Redesigning a nanobody against a Paracoccus S4 domain protein

The target is an RNA-binding S4 domain-containing protein from Paracoccus.

Target sequence: MVETIRLDRWLCHARVFKTRSLAADRIAAGGIRVNGVPCRKPGQELRPGDVVTAAVPGGVRSLRMRAPGARRGPPAEARLLYDDLDAPAGDGAPAAPWPDEDED

Starting nanobody, numbered sequentially rather than by an antibody scheme: QVQLQESGGGLVQPGGSLRLSCTASESLSSFHNMGWYRQISGKERELVARIFIRSGVTDYSDSVKGRFTITRDNTKNTVYLQMNSLKRGDTAVYYCNALGVEGYVFQDIWGQGTQVTVSS

Co-folded model of the target and the binder:
């Protein structure tokens, strides 16, 4: 069985956006791509292995989904939900590739 | 203003090889990722391969894994797609793409497209 989750919820669990509502707004505005394709549907179903690309303050982030997660937890828990495709080789877990979590 | 110049397409027999090139008019570091999409006749444009510029990580569609390899040369502002073991199903127009962002809006830059035809 493959665990799936709505795009807007996953972006919140992964701490890409502070709230699910903000994630939904950004998706509708065209700031999200799934597997290289623009996605404007907040309810788009994600599966492990899908690549989500997000336009955020400070640039663009691409994350390969590993798991849906149970909740929006602290940063260490959130980092377990994805592989960061922009991270330099040999990256340590504590690096914060995102500009600022409070920009919401 | 940023331009992508593609080359390398053509006609090849099944099992053959081709190498596509895409040269950007500015440094590759200006982009988040670069790569190739293709449009098979009667189908929507689909991702083939891309490289994330900062990390060097590559991403391939399942249909080309093991047969295609994307590489880059930062000193020439160029990405390459080596296509081996070509099949008739690979026949398509191949488009180079570079992805950037301005503000919170994605900025796609597309090449003109290069025909690849696999036929005996």
């Amino acid at each position: 069985m493959v665990e799936t989750i709505r795009l807007d919820r996953w972006l919140c669990h992964a701490r890409v956006f502070k709230t699910r509502s903000l994630a939904a707004d950004r998706i509708a505005a065209g700031g999200i791509r799934v597997n290289g394709v623009p996605c404007r549907k907040p309810g788009q179903e994600l599966r492990p292995g899908d690549v989500v690309t997000a336009a955020v303050p400070g640039g663009v982030r691409s994350l390969r989904m590993r798991a849906p997660g149970a909740r929006r937890g602290p940063p260490a828990e959130a980092r377990l939900l994805y592989d960061d495709l922009d991270a330099p080789a040999g990256d340590g877990a504590p690096a914060a590739p995102w500009p600022d979590e409070d920009e919401d | 203003q940023v331009q992508l110049q593609e080359s390398g397409g053509g006609l090849v027999q099944p099992g053959g090889s081709l190498r596509l090139s895409c040269t950007a008019s500015e440094s590759l570091s200006s982009f988040h990722n670069m790569g190739w999409y293709r449009q098979i006749s009667g189908k929507e444009r689909e991702l083939v391969a891309r490289i994330f510029i900062r990390s060097g990580v590559t991403d391939y569609s399942d249909s080309v894994k093991g047969r295609f390899t994307i590489t880059r040369d930062n000193t020439k502002n160029t990405v390459y797609l080596q296509m081996n073991s070509l099949k008739r199903g690979d026949t398509a127009v191949y488009y180079c793409n570079a992805l950037g962002v301005e503000g919170y809006v994605f900025q796609d830059i597309w090449g003109q497209g290069t025909q690849v035809t696999v036929s005996s």

All structures and binding outcomes described here are computed predictions, not measurements.

The first candidate carries R50Y/D59T in CDR2, and predicted affinity decreases sharply. The nanobody's Arg50 only grazes the target, whereas Tyr50 rests against target Asn35 and Gly36. Its Asp59 forms a salt bridge with target Arg64, whereas the neutral Thr59 finds no lasting partner. Losing the charge pair is a plausible cost, but this candidate cannot separate the two changes. The starting nanobody remains the working design.

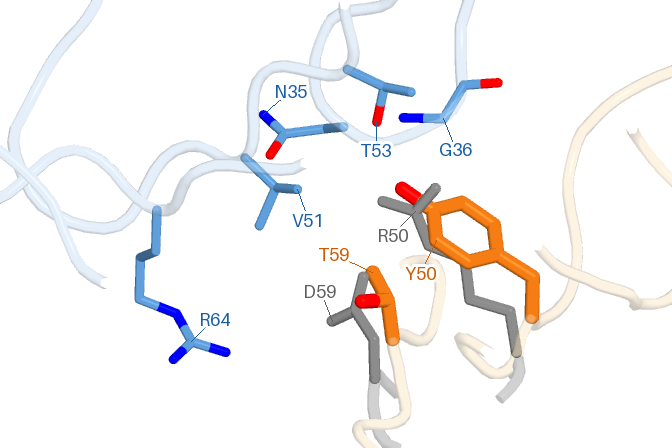
R50Y/D59T beside target Asn35, Gly36 and Arg64, with old side chains in gray, new ones in orange and target residues in blue. Dashes in these pictures mark polar contacts in a single prediction; some don't hold up in repeat predictions, and the text doesn't count them.

With F52V, also in CDR2, the nanobody is expected to be a much weaker binder. Its Phe52 lies against target Ser62 and Leu85, and with valine there the complex cannot be modelled reliably. A short, branched side chain probably cannot cover the surface that the ring does, so phenylalanine stays.

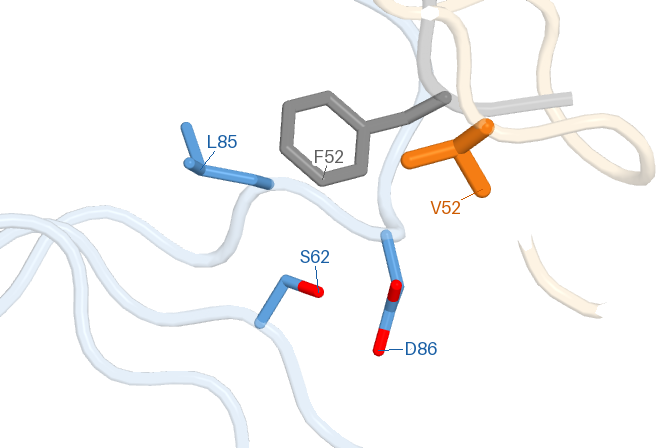
F52V with target Ser62, Leu85 and Asp86.

F106Y adds a hydroxyl to a CDR3 ring, and predicted affinity decreases. The nanobody's Phe106 fits against a patch formed by target Gly31, Ile32, Arg33, Thr53, Ala54, Ala55 and Val60. Tyrosine makes hydrogen bonds to the target backbone at Gly31, Thr53 and Ala55, but no longer packs against Ile32 or Ala54. Nanobody His32 also loses its hydrogen bond to target Ser62. A hydroxyl must shed water to enter an interface, and the new bonds may not repay both that cost and the altered fit.

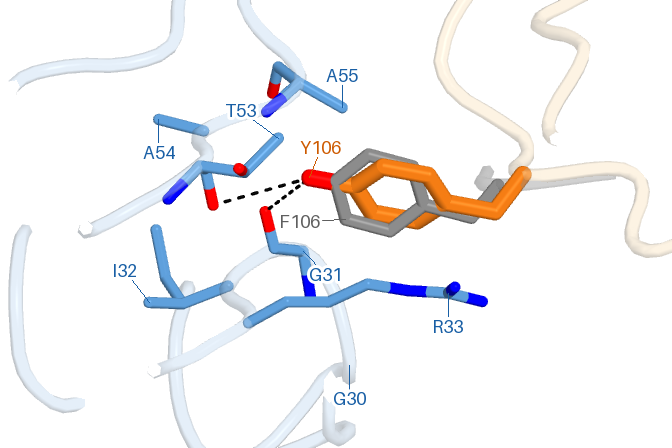
F106Y among target Gly31, Ile32, Arg33, Thr53, Ala54 and Ala55.

The single change D59S brings a large decrease in predicted affinity. Serine lacks the charge with which nanobody Asp59 pairs with target Arg64, and no dependable binding arrangement emerges. Because the nanobody keeps Arg50 here, replacing the aspartate is evidently damaging by itself.

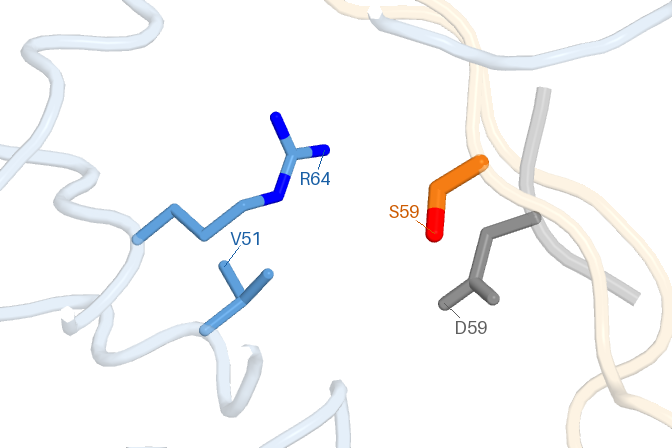
D59S near target Val51 and Arg64.

D59A is expected to give a far weaker binder than the working design. Alanine offers target Arg64 neither a charge nor a side-chain hydrogen bond, and the nanobody's placement is again uncertain. The agreement with serine suggests that the trouble is the missing carboxylate.

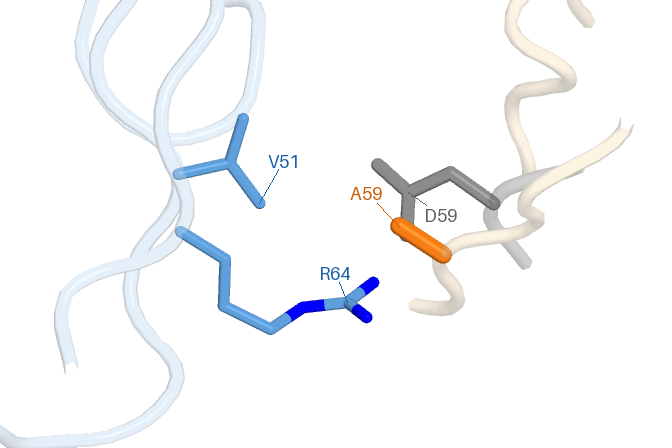
D59A near target Val51 and Arg64.

When F52T is introduced, predicted affinity decreases steeply. The nanobody's Thr52 merely brushes target Asp86 and does not reproduce the ring's packing against target Ser62 and Leu85. Threonine resembles valine in shape but is more polar, so their shared result points to lost size or aromatic surface.

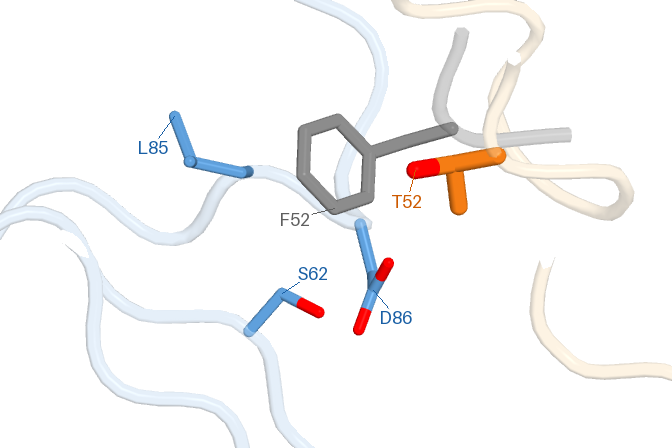
F52T with target Ser62, Leu85 and Asp86.

D108E lengthens an acidic CDR3 side chain by a methylene group, and predicted affinity increases. Both aspartate and glutamate form a salt bridge with target Arg33, so the type of interaction is unchanged. The extra reach and flexibility may let the charges meet with less strain. This candidate becomes the working design.

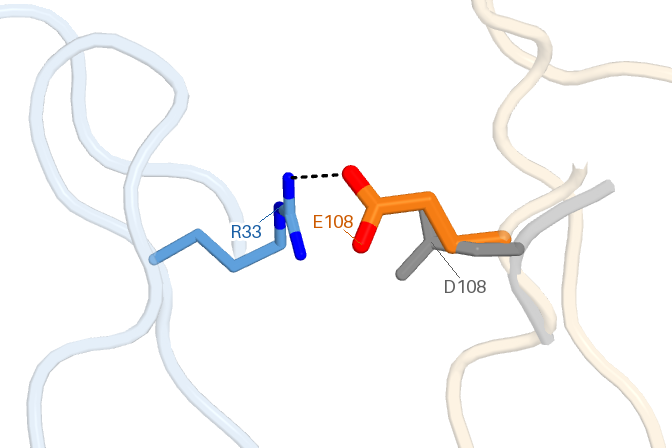
D108E beside target Arg33.

On this new background, F106L is expected to make a much weaker binder. Leucine covers most of the ring's patch, though not target Ala54, and its backbone hydrogen-bonds to that of target Gly30. Nanobody Tyr104 and Glu108 gain packing against target Arg26 and Arg33, respectively. However, nanobody Tyr37 loses its hydrogen bond to the backbone of target Gly36, and nanobody Phe52 loses its hold on target Leu85. These scattered effects suggest that the ring helps seat the whole nanobody.

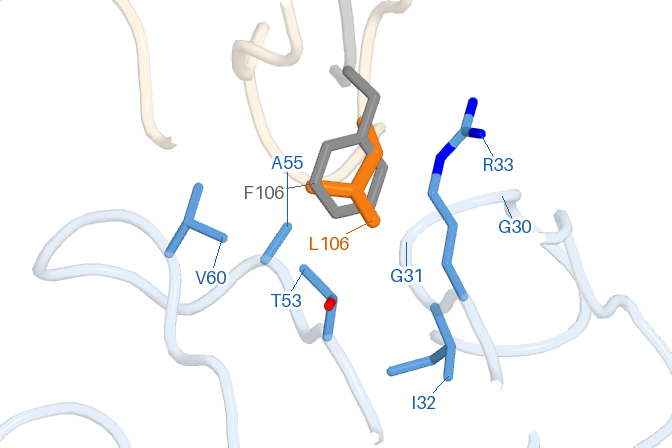
F106L among target Gly30, Gly31, Ile32, Arg33, Thr53, Ala55 and Val60.

Predicted affinity decreases greatly with F106I. Where the nanobody's Phe106 has a well-defined seat, isoleucine yields no trustworthy model from which to read contacts. Together with leucine, it suggests that hydrophobicity alone is insufficient and that this patch suits a broad, flat ring.

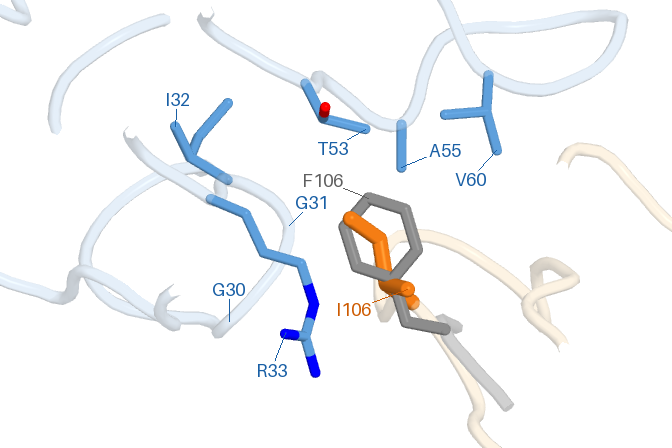
F106I among target Gly31, Ile32, Arg33, Thr53, Ala55 and Val60.

The F52N candidate is expected to be a far weaker binder. A small polar amide replaces the ring that meets target Ser62 and Leu85, and the nanobody is no longer placed with any certainty. Valine, threonine and asparagine differ in polarity, but all lack the bulk of phenylalanine, which is the likeliest common cause.

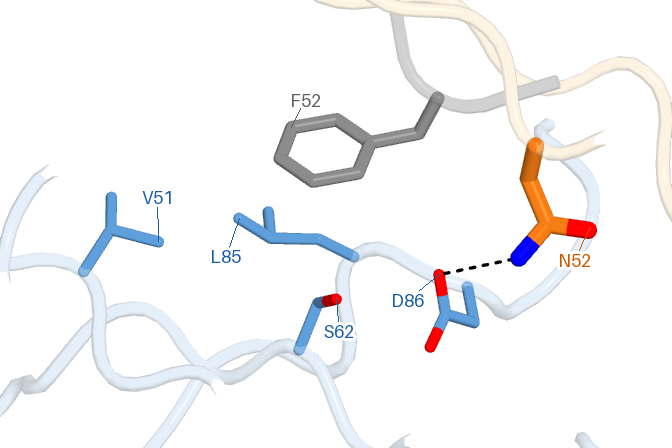
F52N with target Val51, Ser62, Leu85 and Asp86.

R50S produces a large decrease in predicted affinity. Nanobody Arg50 makes only glancing contact with target Asn35, Gly36, Val51 and Thr53, and serine makes none that persists. So small a loss does not explain the outcome. The arginine may support neighboring nanobody side chains, and its replacement may also have contributed to the R50Y/D59T result.

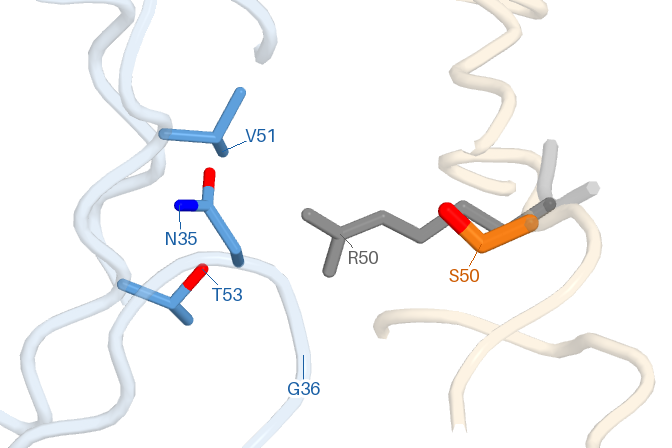
R50S near target Asn35, Gly36, Val51 and Thr53.

With Y104L in CDR3, the nanobody is expected to be a stronger binder. Leucine lies against target Val56 and Pro57, just as tyrosine does, so the partners alone do not account for the gain. Both are nonpolar, and a compact aliphatic group may fit them better than a ring bearing a hydroxyl. Leu104 joins Glu108 in the working design.

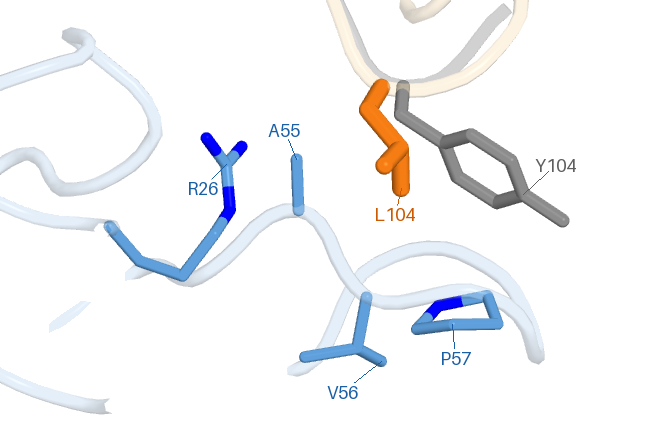
Y104L with target Arg26, Ala55, Val56 and Pro57.

N33S/V57I alters CDR1 and CDR2 together, and predicted affinity increases. Nanobody position 33 has no sustained contact with the target as either asparagine or serine. At position 57, both valine and isoleucine touch target Leu85, and elsewhere nanobody Glu108 now packs against its salt-bridge partner, target Arg33. The larger isoleucine may meet the leucine more snugly, or the serine may act through loop shape, but neither change is tested alone. Both enter the working design.

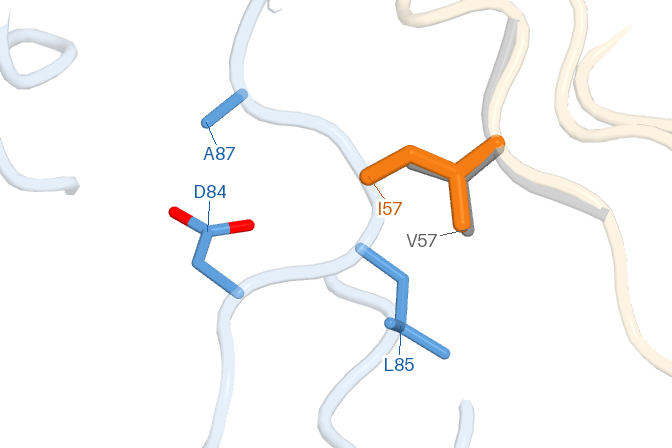
V57I near target Asp84, Leu85 and Ala87.

S55I, in CDR2, is expected to give a weaker binder. The nanobody's Ser55 hydrogen-bonds to the backbone of target Leu85 and rests against target Asp86. Isoleucine gives up that bond and spreads along the target loop from Leu85 to Pro88. The wider contact does not help, perhaps because a bulky nonpolar group crowds the loop or shields its polar atoms from water.

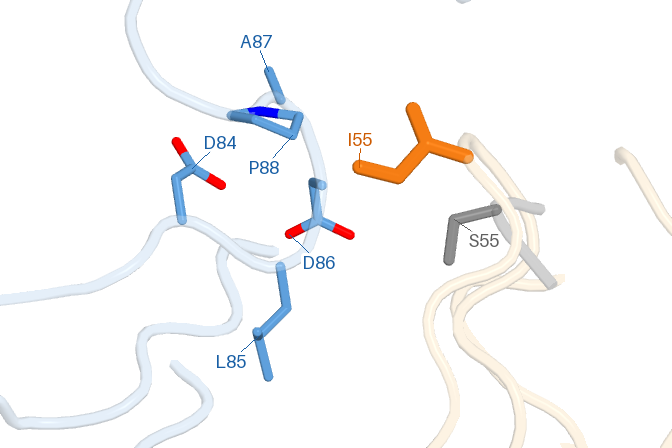
S55I beside target Asp84, Leu85, Asp86, Ala87 and Pro88.

With D59Q, predicted affinity decreases. The salt bridge to target Arg64 gives way to a hydrogen bond with target Asn35 and packing against target Val51. Nanobody His32 gains a hydrogen bond to target Asp86, and the backbone of nanobody Thr58 gains one to target Arg64, while nanobody Arg50 comes close to the similarly charged target Arg33. The new bonds may explain why the loss is milder than with serine or alanine, although the working design has also changed since then. Aspartate is retained.

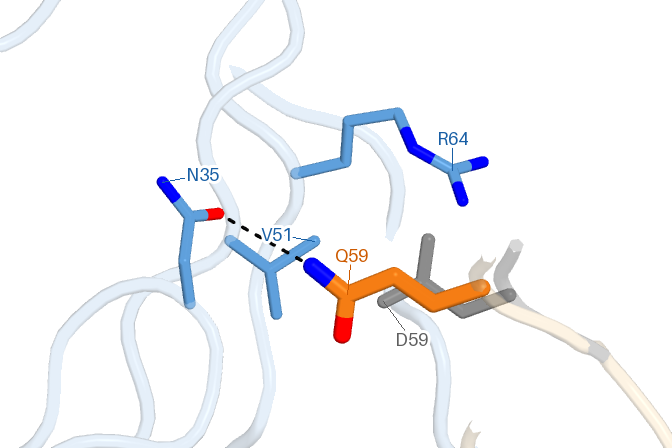
D59Q with target Asn35, Val51 and Arg64.

S55A leaves predicted affinity about the same. The nanobody's new alanine still touches target Asp86 but cannot make the serine's hydrogen bond to target Leu85. That bond therefore seems dispensable, and the cost of isoleucine here more likely comes from its bulk. The working design keeps serine.

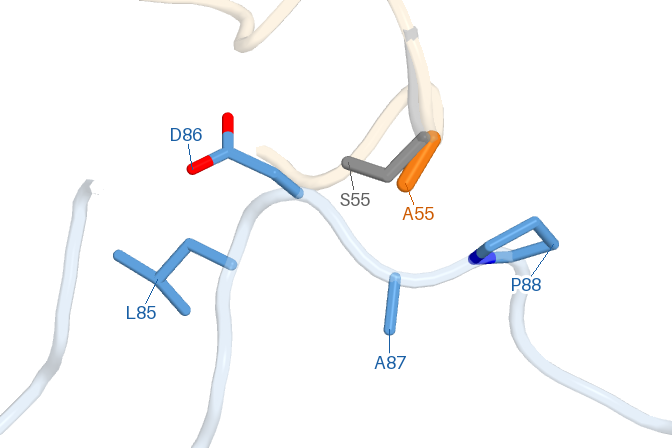
S55A beside target Leu85, Asp86, Ala87 and Pro88.

The I57P/E108P candidate is expected to be a much weaker binder. Proline at nanobody position 57 still meets target Leu85, but proline at 108 loses both the salt bridge and the packing with target Arg33. A new hydrogen bond from nanobody His32 to target Asp86 does not compensate. The missing charge pair is a likely cause, yet proline restricts the backbone and could distort either loop, so the loss cannot be assigned to one change.

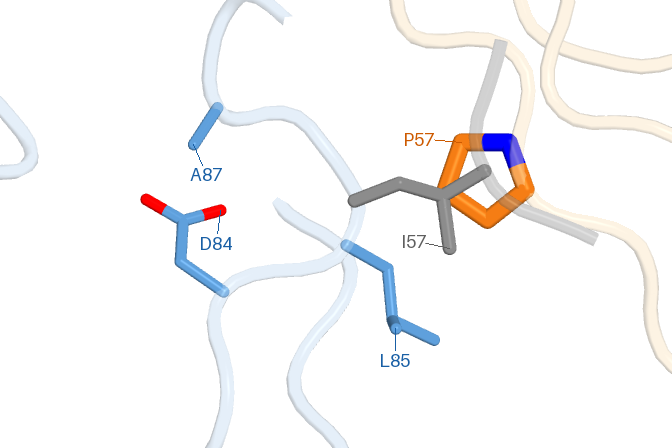
I57P near target Asp84, Leu85 and Ala87.

For S55A/V101I, predicted affinity is essentially unchanged. The alanine again forgoes the hydrogen bond to target Leu85 and now touches target Asp86 and Ala87. In CDR3, Ile101 keeps valine's contact with target Val60 and also reaches target Ala55. Since S55A alone is neutral, the larger side chain at 101 appears to be tolerated without adding much. Neither change is carried forward.

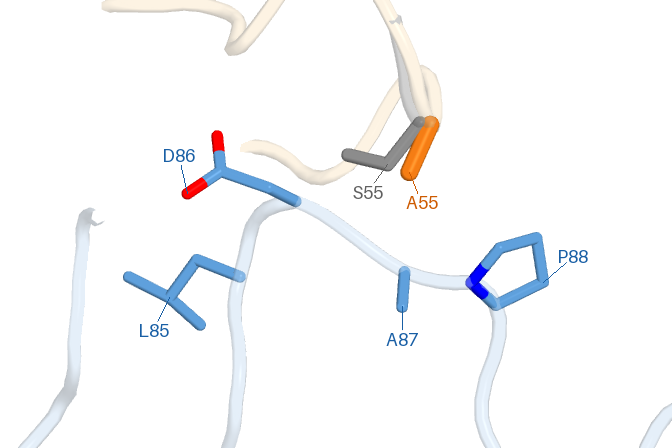
S55A with target Leu85, Asp86, Ala87 and Pro88.

R54S, in CDR2, is expected to bind about as well as the working design. Nanobody Arg54 only skims target Asp86, Pro88 and Trp98. Serine hydrogen-bonds to the backbone of target Asp86, and nanobody His32 also gains a hydrogen bond to that residue. These bonds may simply replace ones made with water, or offset whatever the arginine supplies. The change is not adopted.

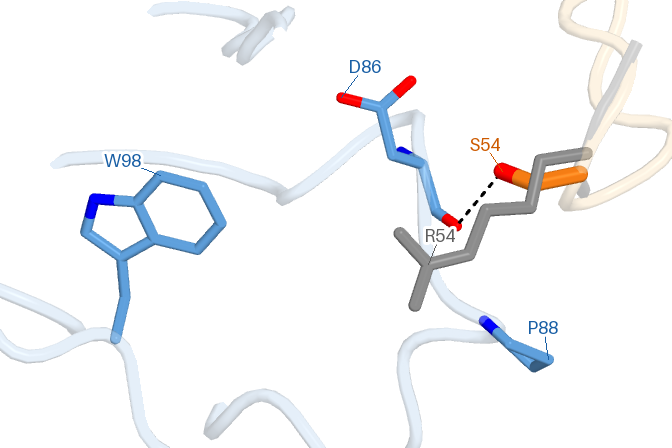
R54S near target Asp86, Pro88 and Trp98.

The best design is therefore N33S/V57I/Y104L/D108E. It is expected to be a much stronger binder than the starting nanobody, and its interface is modelled with confidence.

Final sequence: QVQLQESGGGLVQPGGSLRLSCTASESLSSFHSMGWYRQISGKERELVARIFIRSGITDYSDSVKGRFTITRDNTKNTVYLQMNSLKRGDTAVYYCNALGVEGLVFQEIWGQGTQVTVSS

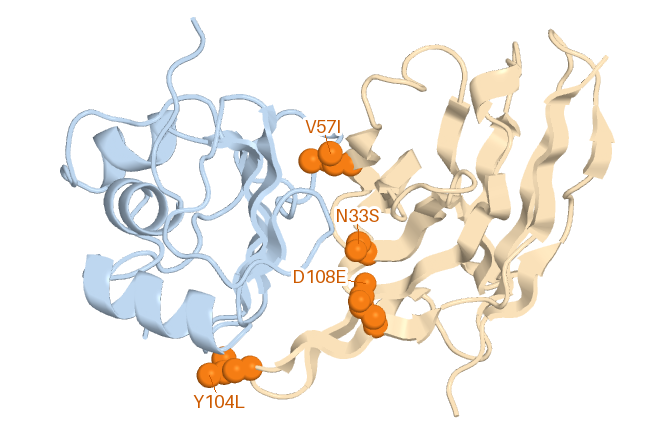
The whole final complex, with the target in pale blue, the nanobody in pale orange and the side chains that differ from the start as orange spheres.

Against this target, the predictions favor a binder built on aromatic packing and acidic partners for the target's arginines. Binder Phe106 covers the patch around target Gly31 to Arg33, Thr53 to Ala55 and Val60, where tyrosine does less well and leucine and isoleucine far less well. Binder Phe52 supplies a large ring for target Ser62 and Leu85. Binder Asp59 pairs with target Arg64, and at binder position 108 glutamate is preferred over aspartate as the partner for target Arg33.

Around this core, the predictions favor aliphatic side chains facing nonpolar loop residues: binder Leu104 against target Val56 and Pro57, and binder Ile57 against target Leu85, the latter supported only in combination with binder Ser33. Binder position 55 is best kept small, as serine or alanine, while positions 54 and 101 accept the changes tried without benefit.

The predictions argue against shrinking either of these phenylalanines, neutralizing Asp59, placing a bulky branched residue at 55, or introducing prolines at 57 and 108 together. They also favor keeping the binder's Arg50, which appears to matter far more than its light contact with the target suggests.